# A helical minibinder against a Nocardia DUF433 protein

We begin with a 72-residue minibinder that lay with its two helices against the target, a DUF433 domain-containing protein from Nocardia. Every structure and binding effect here was computed, and none was measured.

The target: MSHLHRITIDPTICNGTPVITGTHYPVALIIDLLRSGLTPTELLTDHPTLTRPDLVAALRRHRPRPHKGPHQFPHTRT

The starting design: MTRAERLRAEMRELKRIIARAKGHVVDLEREVAKGGISRKARRNLQDFARRLKIQIRKSRRELREAEAELAQ

On the binder's first helix, R20 and H24 engaged target D32, L28 rested against target P26 and L29, and E31 hydrogen-bonded to the target's C14 backbone and its own H24. From the second helix, F48 settled among target Y25, L29, L33, L43 and H47, while R51 formed a salt bridge with target D46.

Each step mutated the best binder so far, which we will call the reference, and was judged against it.

## Position 51 and the first helix's outskirts

Predicted affinity following the first mutation, R51K, turned out much higher. Lysine traded the salt bridge with target D46 for packing and a hydrogen bond to that residue's backbone. Binder I17 also reached target S36, so the shorter side chain may have let the helices seat better. This became the reference.

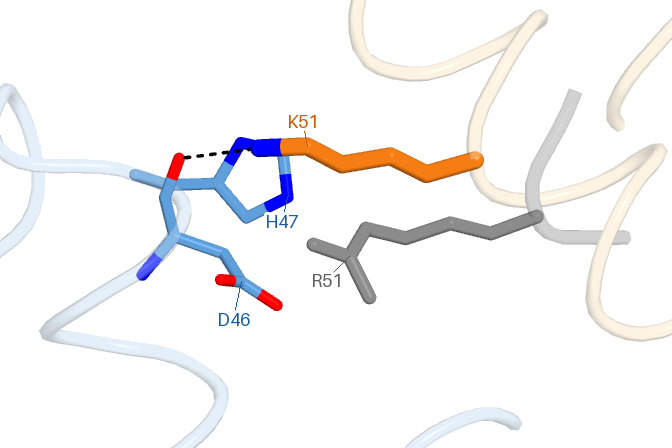
R51K beside target D46 and H47, with the old side chain gray, the new one orange and target residues blue. The close-ups each come from a single predicted structure, whose polar contacts are dashed; the description keeps to bonds found in a majority of the models.

Next, M11I strengthened modelled binding. Neither methionine nor isoleucine kept a lasting contact with the target, so the contacts do not explain the gain. The reference now carried M11I and R51K.

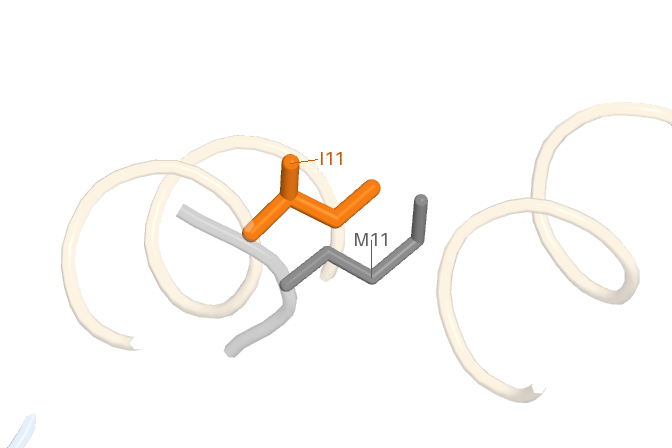
M11I, with no target residue near enough to draw.

## The hydrophobic centre and its polar neighbours

For F48I with L52M, predicted binding was much lower. Isoleucine lost the ring's contacts with target I30 and L33, although the methionine reached L33. The hydrophobic patch was probably less well filled, but we cannot divide the blame between the two mutations.

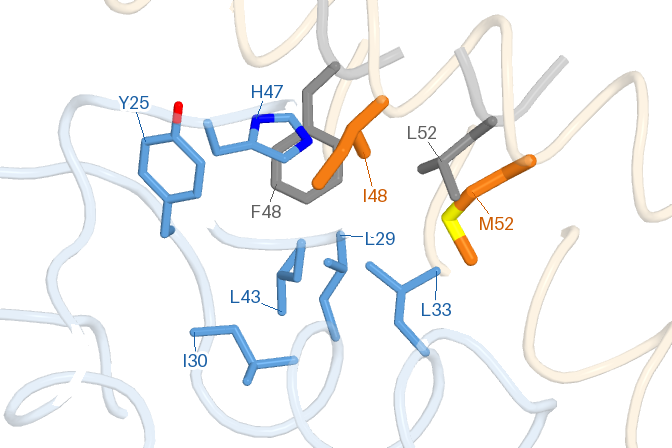
F48I and L52M among target Y25, L29, I30, L33, L43 and H47.

Computed affinity following R20E with E31D turned out far lower, and the complex could not be placed reliably. Binder R20 had paired with target D32, and E31 had held the target's C14 backbone. Charge repulsion at one site and shorter reach at the other are plausible causes.

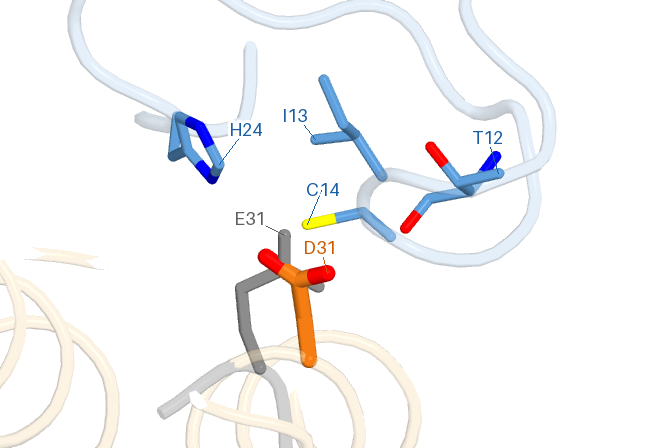
E31D, one of the pair, near target T12, I13, C14 and H24.

R20H weakened predicted binding. Histidine still touched target D32, but a hydrogen bond replaced the salt bridge. Arginine's length and charge may together suit this acidic spot better, though the step did not separate those properties.

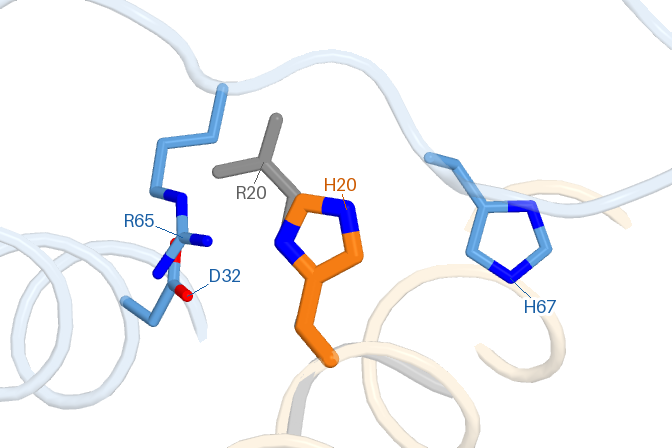
R20H near target D32, R65 and H67, with the old binder laid onto the new pose.

For I17L with E31Y, modelled binding was much lower, with no trustworthy arrangement to inspect. In the reference, I17 had leaned on target S36, and E31 had bonded to target C14 and H24. A bulky tyrosine might fit poorly between those loops, but the leucine could also have contributed.

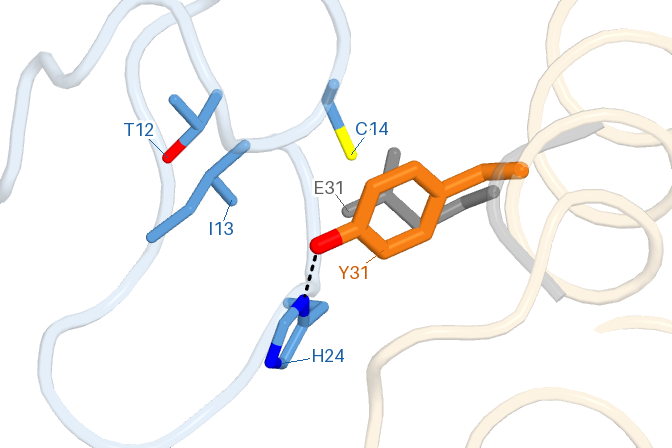
E31Y near target T12, I13, C14 and H24.

Predicted affinity following A9W with L28I came out far lower. Tryptophan found target P74, where alanine had no regular partner, and the binder shifted. Meanwhile I28 only grazed target L29 and lost P26. The new peripheral contact apparently could not make up for looser central packing.

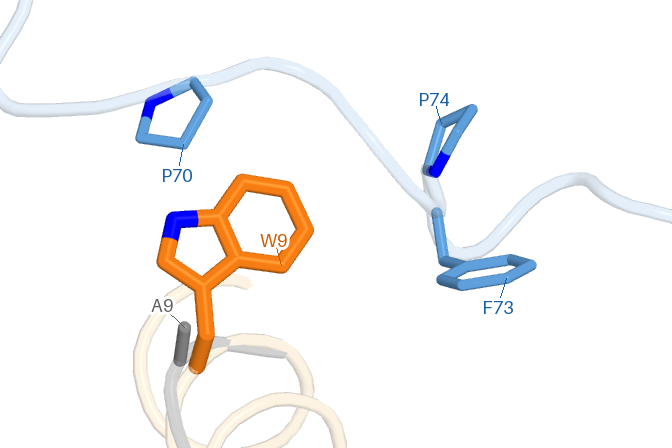
A9W beside target P70, F73 and P74.

## Charged side chains along the interface

E31R sharply weakened computed binding and left the binder's placement uncertain. Glutamate had hydrogen-bonded to target C14 and H24. Arginine is longer, oppositely charged and a hydrogen-bond donor, so it probably could not take over the carboxylate's role as an acceptor.

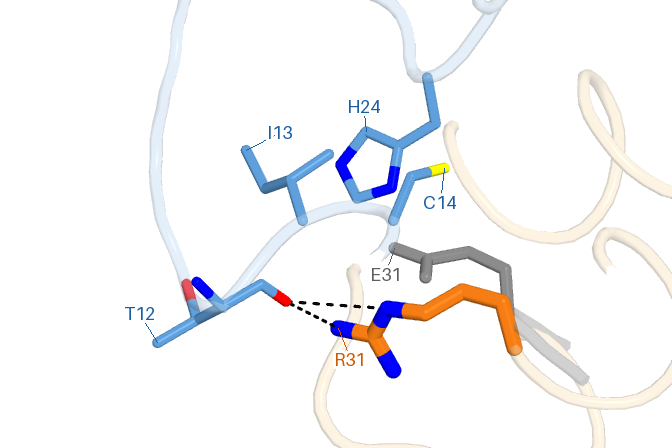
E31R near target T12, I13, C14 and H24.

For R16Q, predicted binding held about steady. Glutamine removed a positive charge near target R35, but the salt bridge from binder R20 to target D32 also disappeared. Perhaps the effects cancelled, or perhaps neither mattered much alone. The reference kept R16.

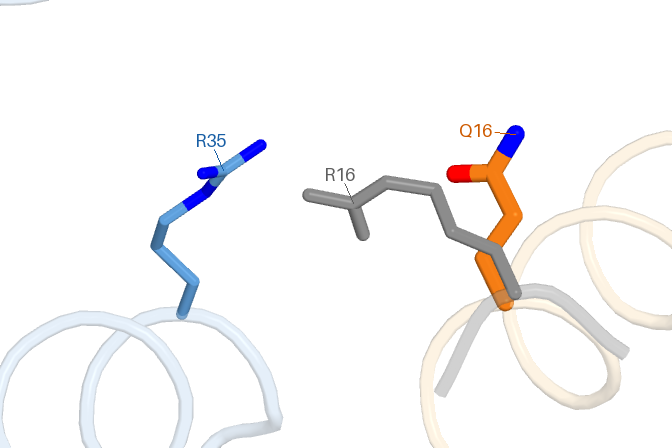
R16Q near target R35.

Modelled affinity following E31D alone turned out much lower. Aspartate kept the packing and backbone hydrogen bond at target C14 but lost the bond to target H24. The charge was the same and the side chain just one carbon shorter, which suggests that reach mattered in this pose.

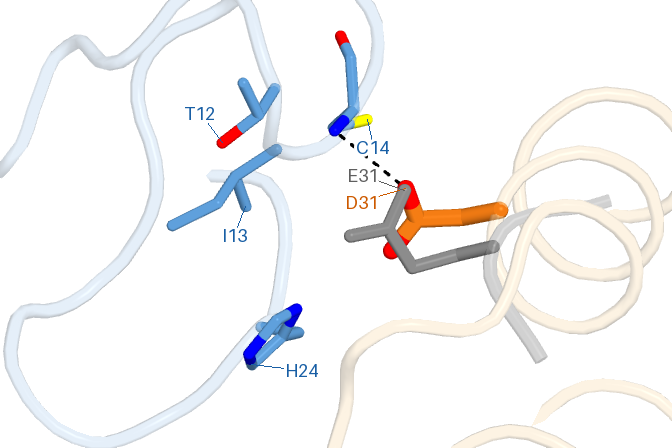
E31D beside target T12, I13, C14 and H24.

K51Q weakened predicted binding. Glutamine hydrogen-bonded to target H47 in place of lysine's bond to the backbone of target D46. That seems to have been a poor exchange, possibly because it also removed a positive charge beside an acidic residue.

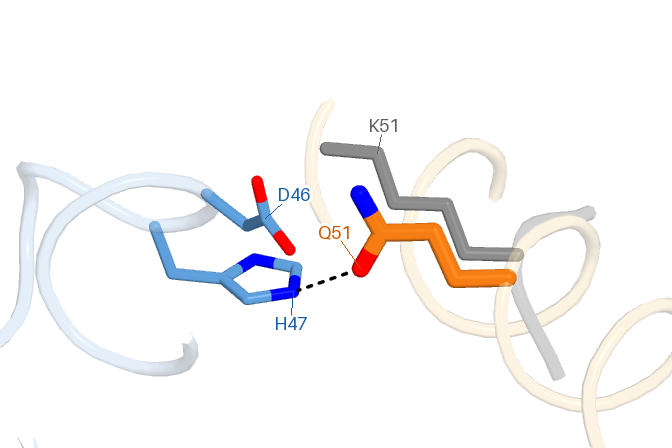
K51Q beside target D46 and H47.

## The patch around target L29

For F48N, computed binding was far lower. Phenylalanine had covered target Y25, L29, I30, L33 and H47, whereas asparagine retained only Y25. The binder moved, and its L28, E31 and L45 each lost a contact. A small polar side chain seems unable to anchor the helices on this greasy surface.

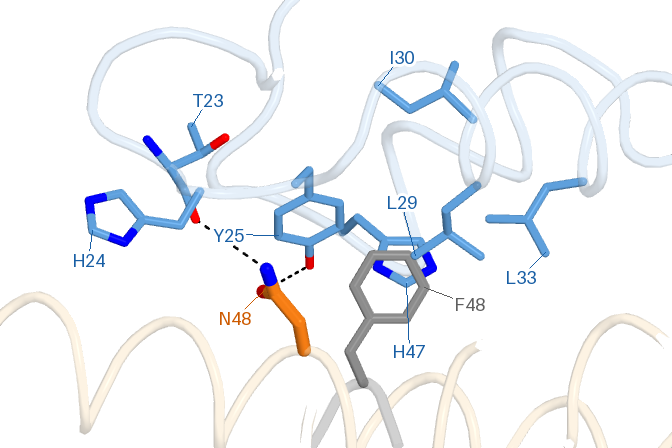
F48N among target T23, H24, Y25, L29, I30, L33 and H47.

Predicted affinity following L28I alone turned out much lower. Isoleucine kept target L29 but lost P26. Some second-helix contacts appeared, while binder I17, R20 and K51 each gave one up. Isoleucine branches closer to the backbone than leucine, so shape probably counted here as well as hydrophobicity.

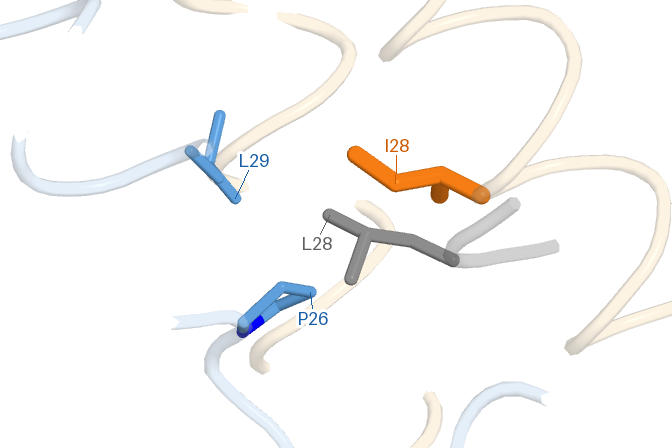
L28I against target P26 and L29.

## The edges of the interface

A9S left modelled binding essentially unchanged. Neither alanine nor serine made a persistent target contact, which fits a position outside the binding surface. The reference still carried only M11I and R51K.

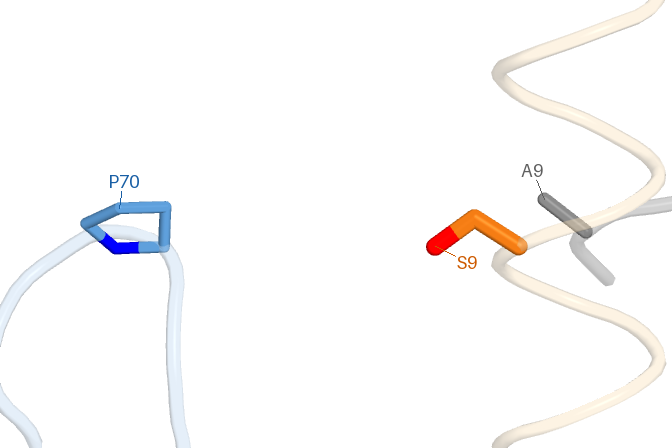
A9S near target P70.

For E13R with K51R, predicted binding was higher. Where glutamate had no stable partner, R13 formed a salt bridge with target E42 and a hydrogen bond to the backbone of target G37. The restored R51 lay against target H47 and P48, giving up lysine's bond to D46.

The pose shifted, bringing binder R16 and I17 onto the target's S36 to L38 stretch, while binder E31 lost its bond to target H24. R13 offers a tempting explanation, but it was never tried alone. Both mutations entered the reference.

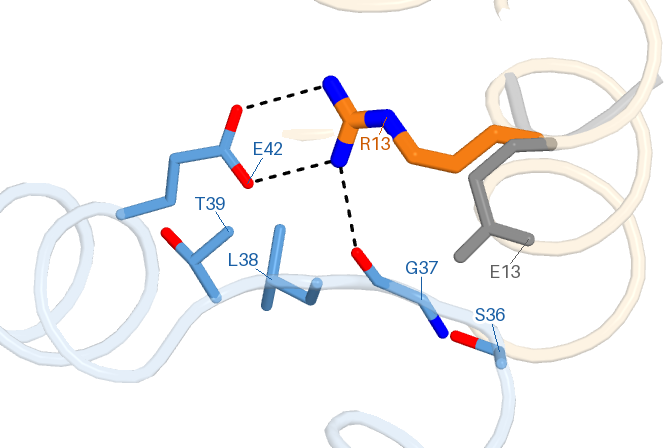
E13R near target S36, G37, L38, T39 and E42, with the old binder laid onto the new pose.

Computed affinity following R16T turned out lower. Threonine still touched target S36 but lost arginine's hydrogen bond to its backbone, probably for lack of reach. Recall that glutamine had been tolerated here in the earlier pose, when there was no such bond to lose.

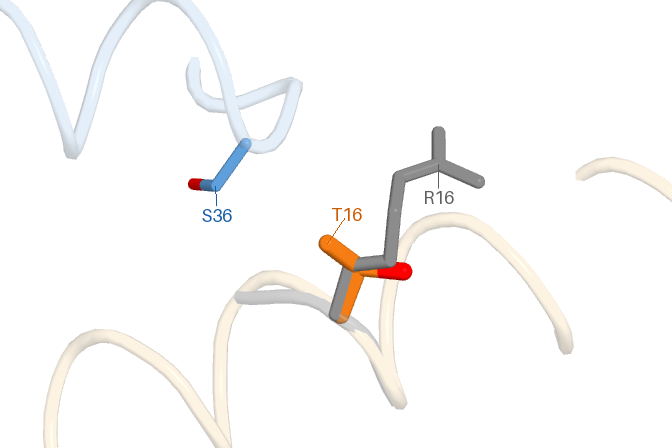
R16T beside target S36.

K40M greatly weakened predicted binding. Lysine had lain against target H24, which methionine scarcely brushed, and binder I37 and A41 both lost hold of target I13. Lysine may have helped seat this end of the binder against the target's loops.

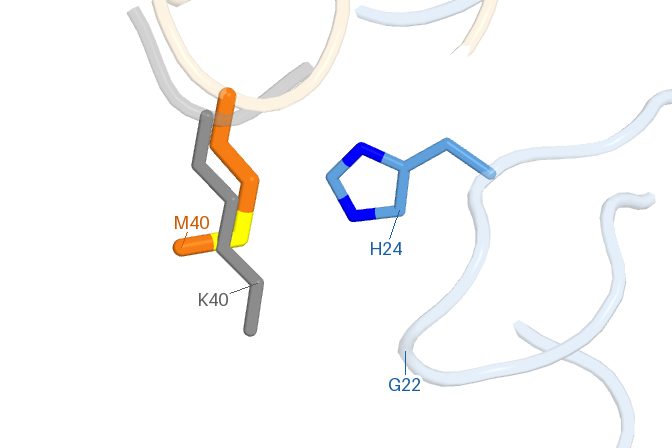
K40M near target G22 and H24.

## The whole interface

The best design overall came from the step combining E13R with K51R. Because position 51 had returned to arginine, it differed from the start only by M11I and E13R. Its predicted binding was far stronger than the starting design's, and its interface was modelled with confidence.

Its sequence: MTRAERLRAEIRRLKRIIARAKGHVVDLEREVAKGGISRKARRNLQDFARRLKIQIRKSRRELREAEAELAQ

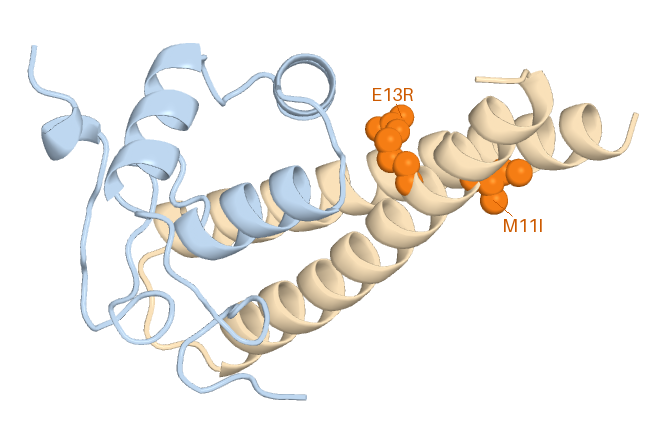
The final complex, with the target pale blue, the binder pale orange and side chains differing from the start as orange spheres.

So what does this target want? At the centre, the predictions favor a large aromatic side chain at binder position 48, over target Y25, L29 and L33, and leucine at 28, against target P26 and L29. Beside these, they favor glutamate at 31 for the target's C14 backbone and arginine at 20 facing target D32.

At the edges, they favor long, positive side chains: K40 against target H24 and, in the final pose, R16 at target S36 and R13 towards target E42. Position 51 depended on context, with lysine best in the earlier pose and arginine succeeding alongside R13. Isoleucine at 11 helped without a lasting target contact.

The predictions argue against a small polar residue at 48, early branching at 28, a shorter or oppositely charged side chain at 31, and neutral replacements for basic residues that engage the target. Even swaps as conservative as leucine to isoleucine or glutamate to aspartate carried a large predicted cost at the positions that held this interface together.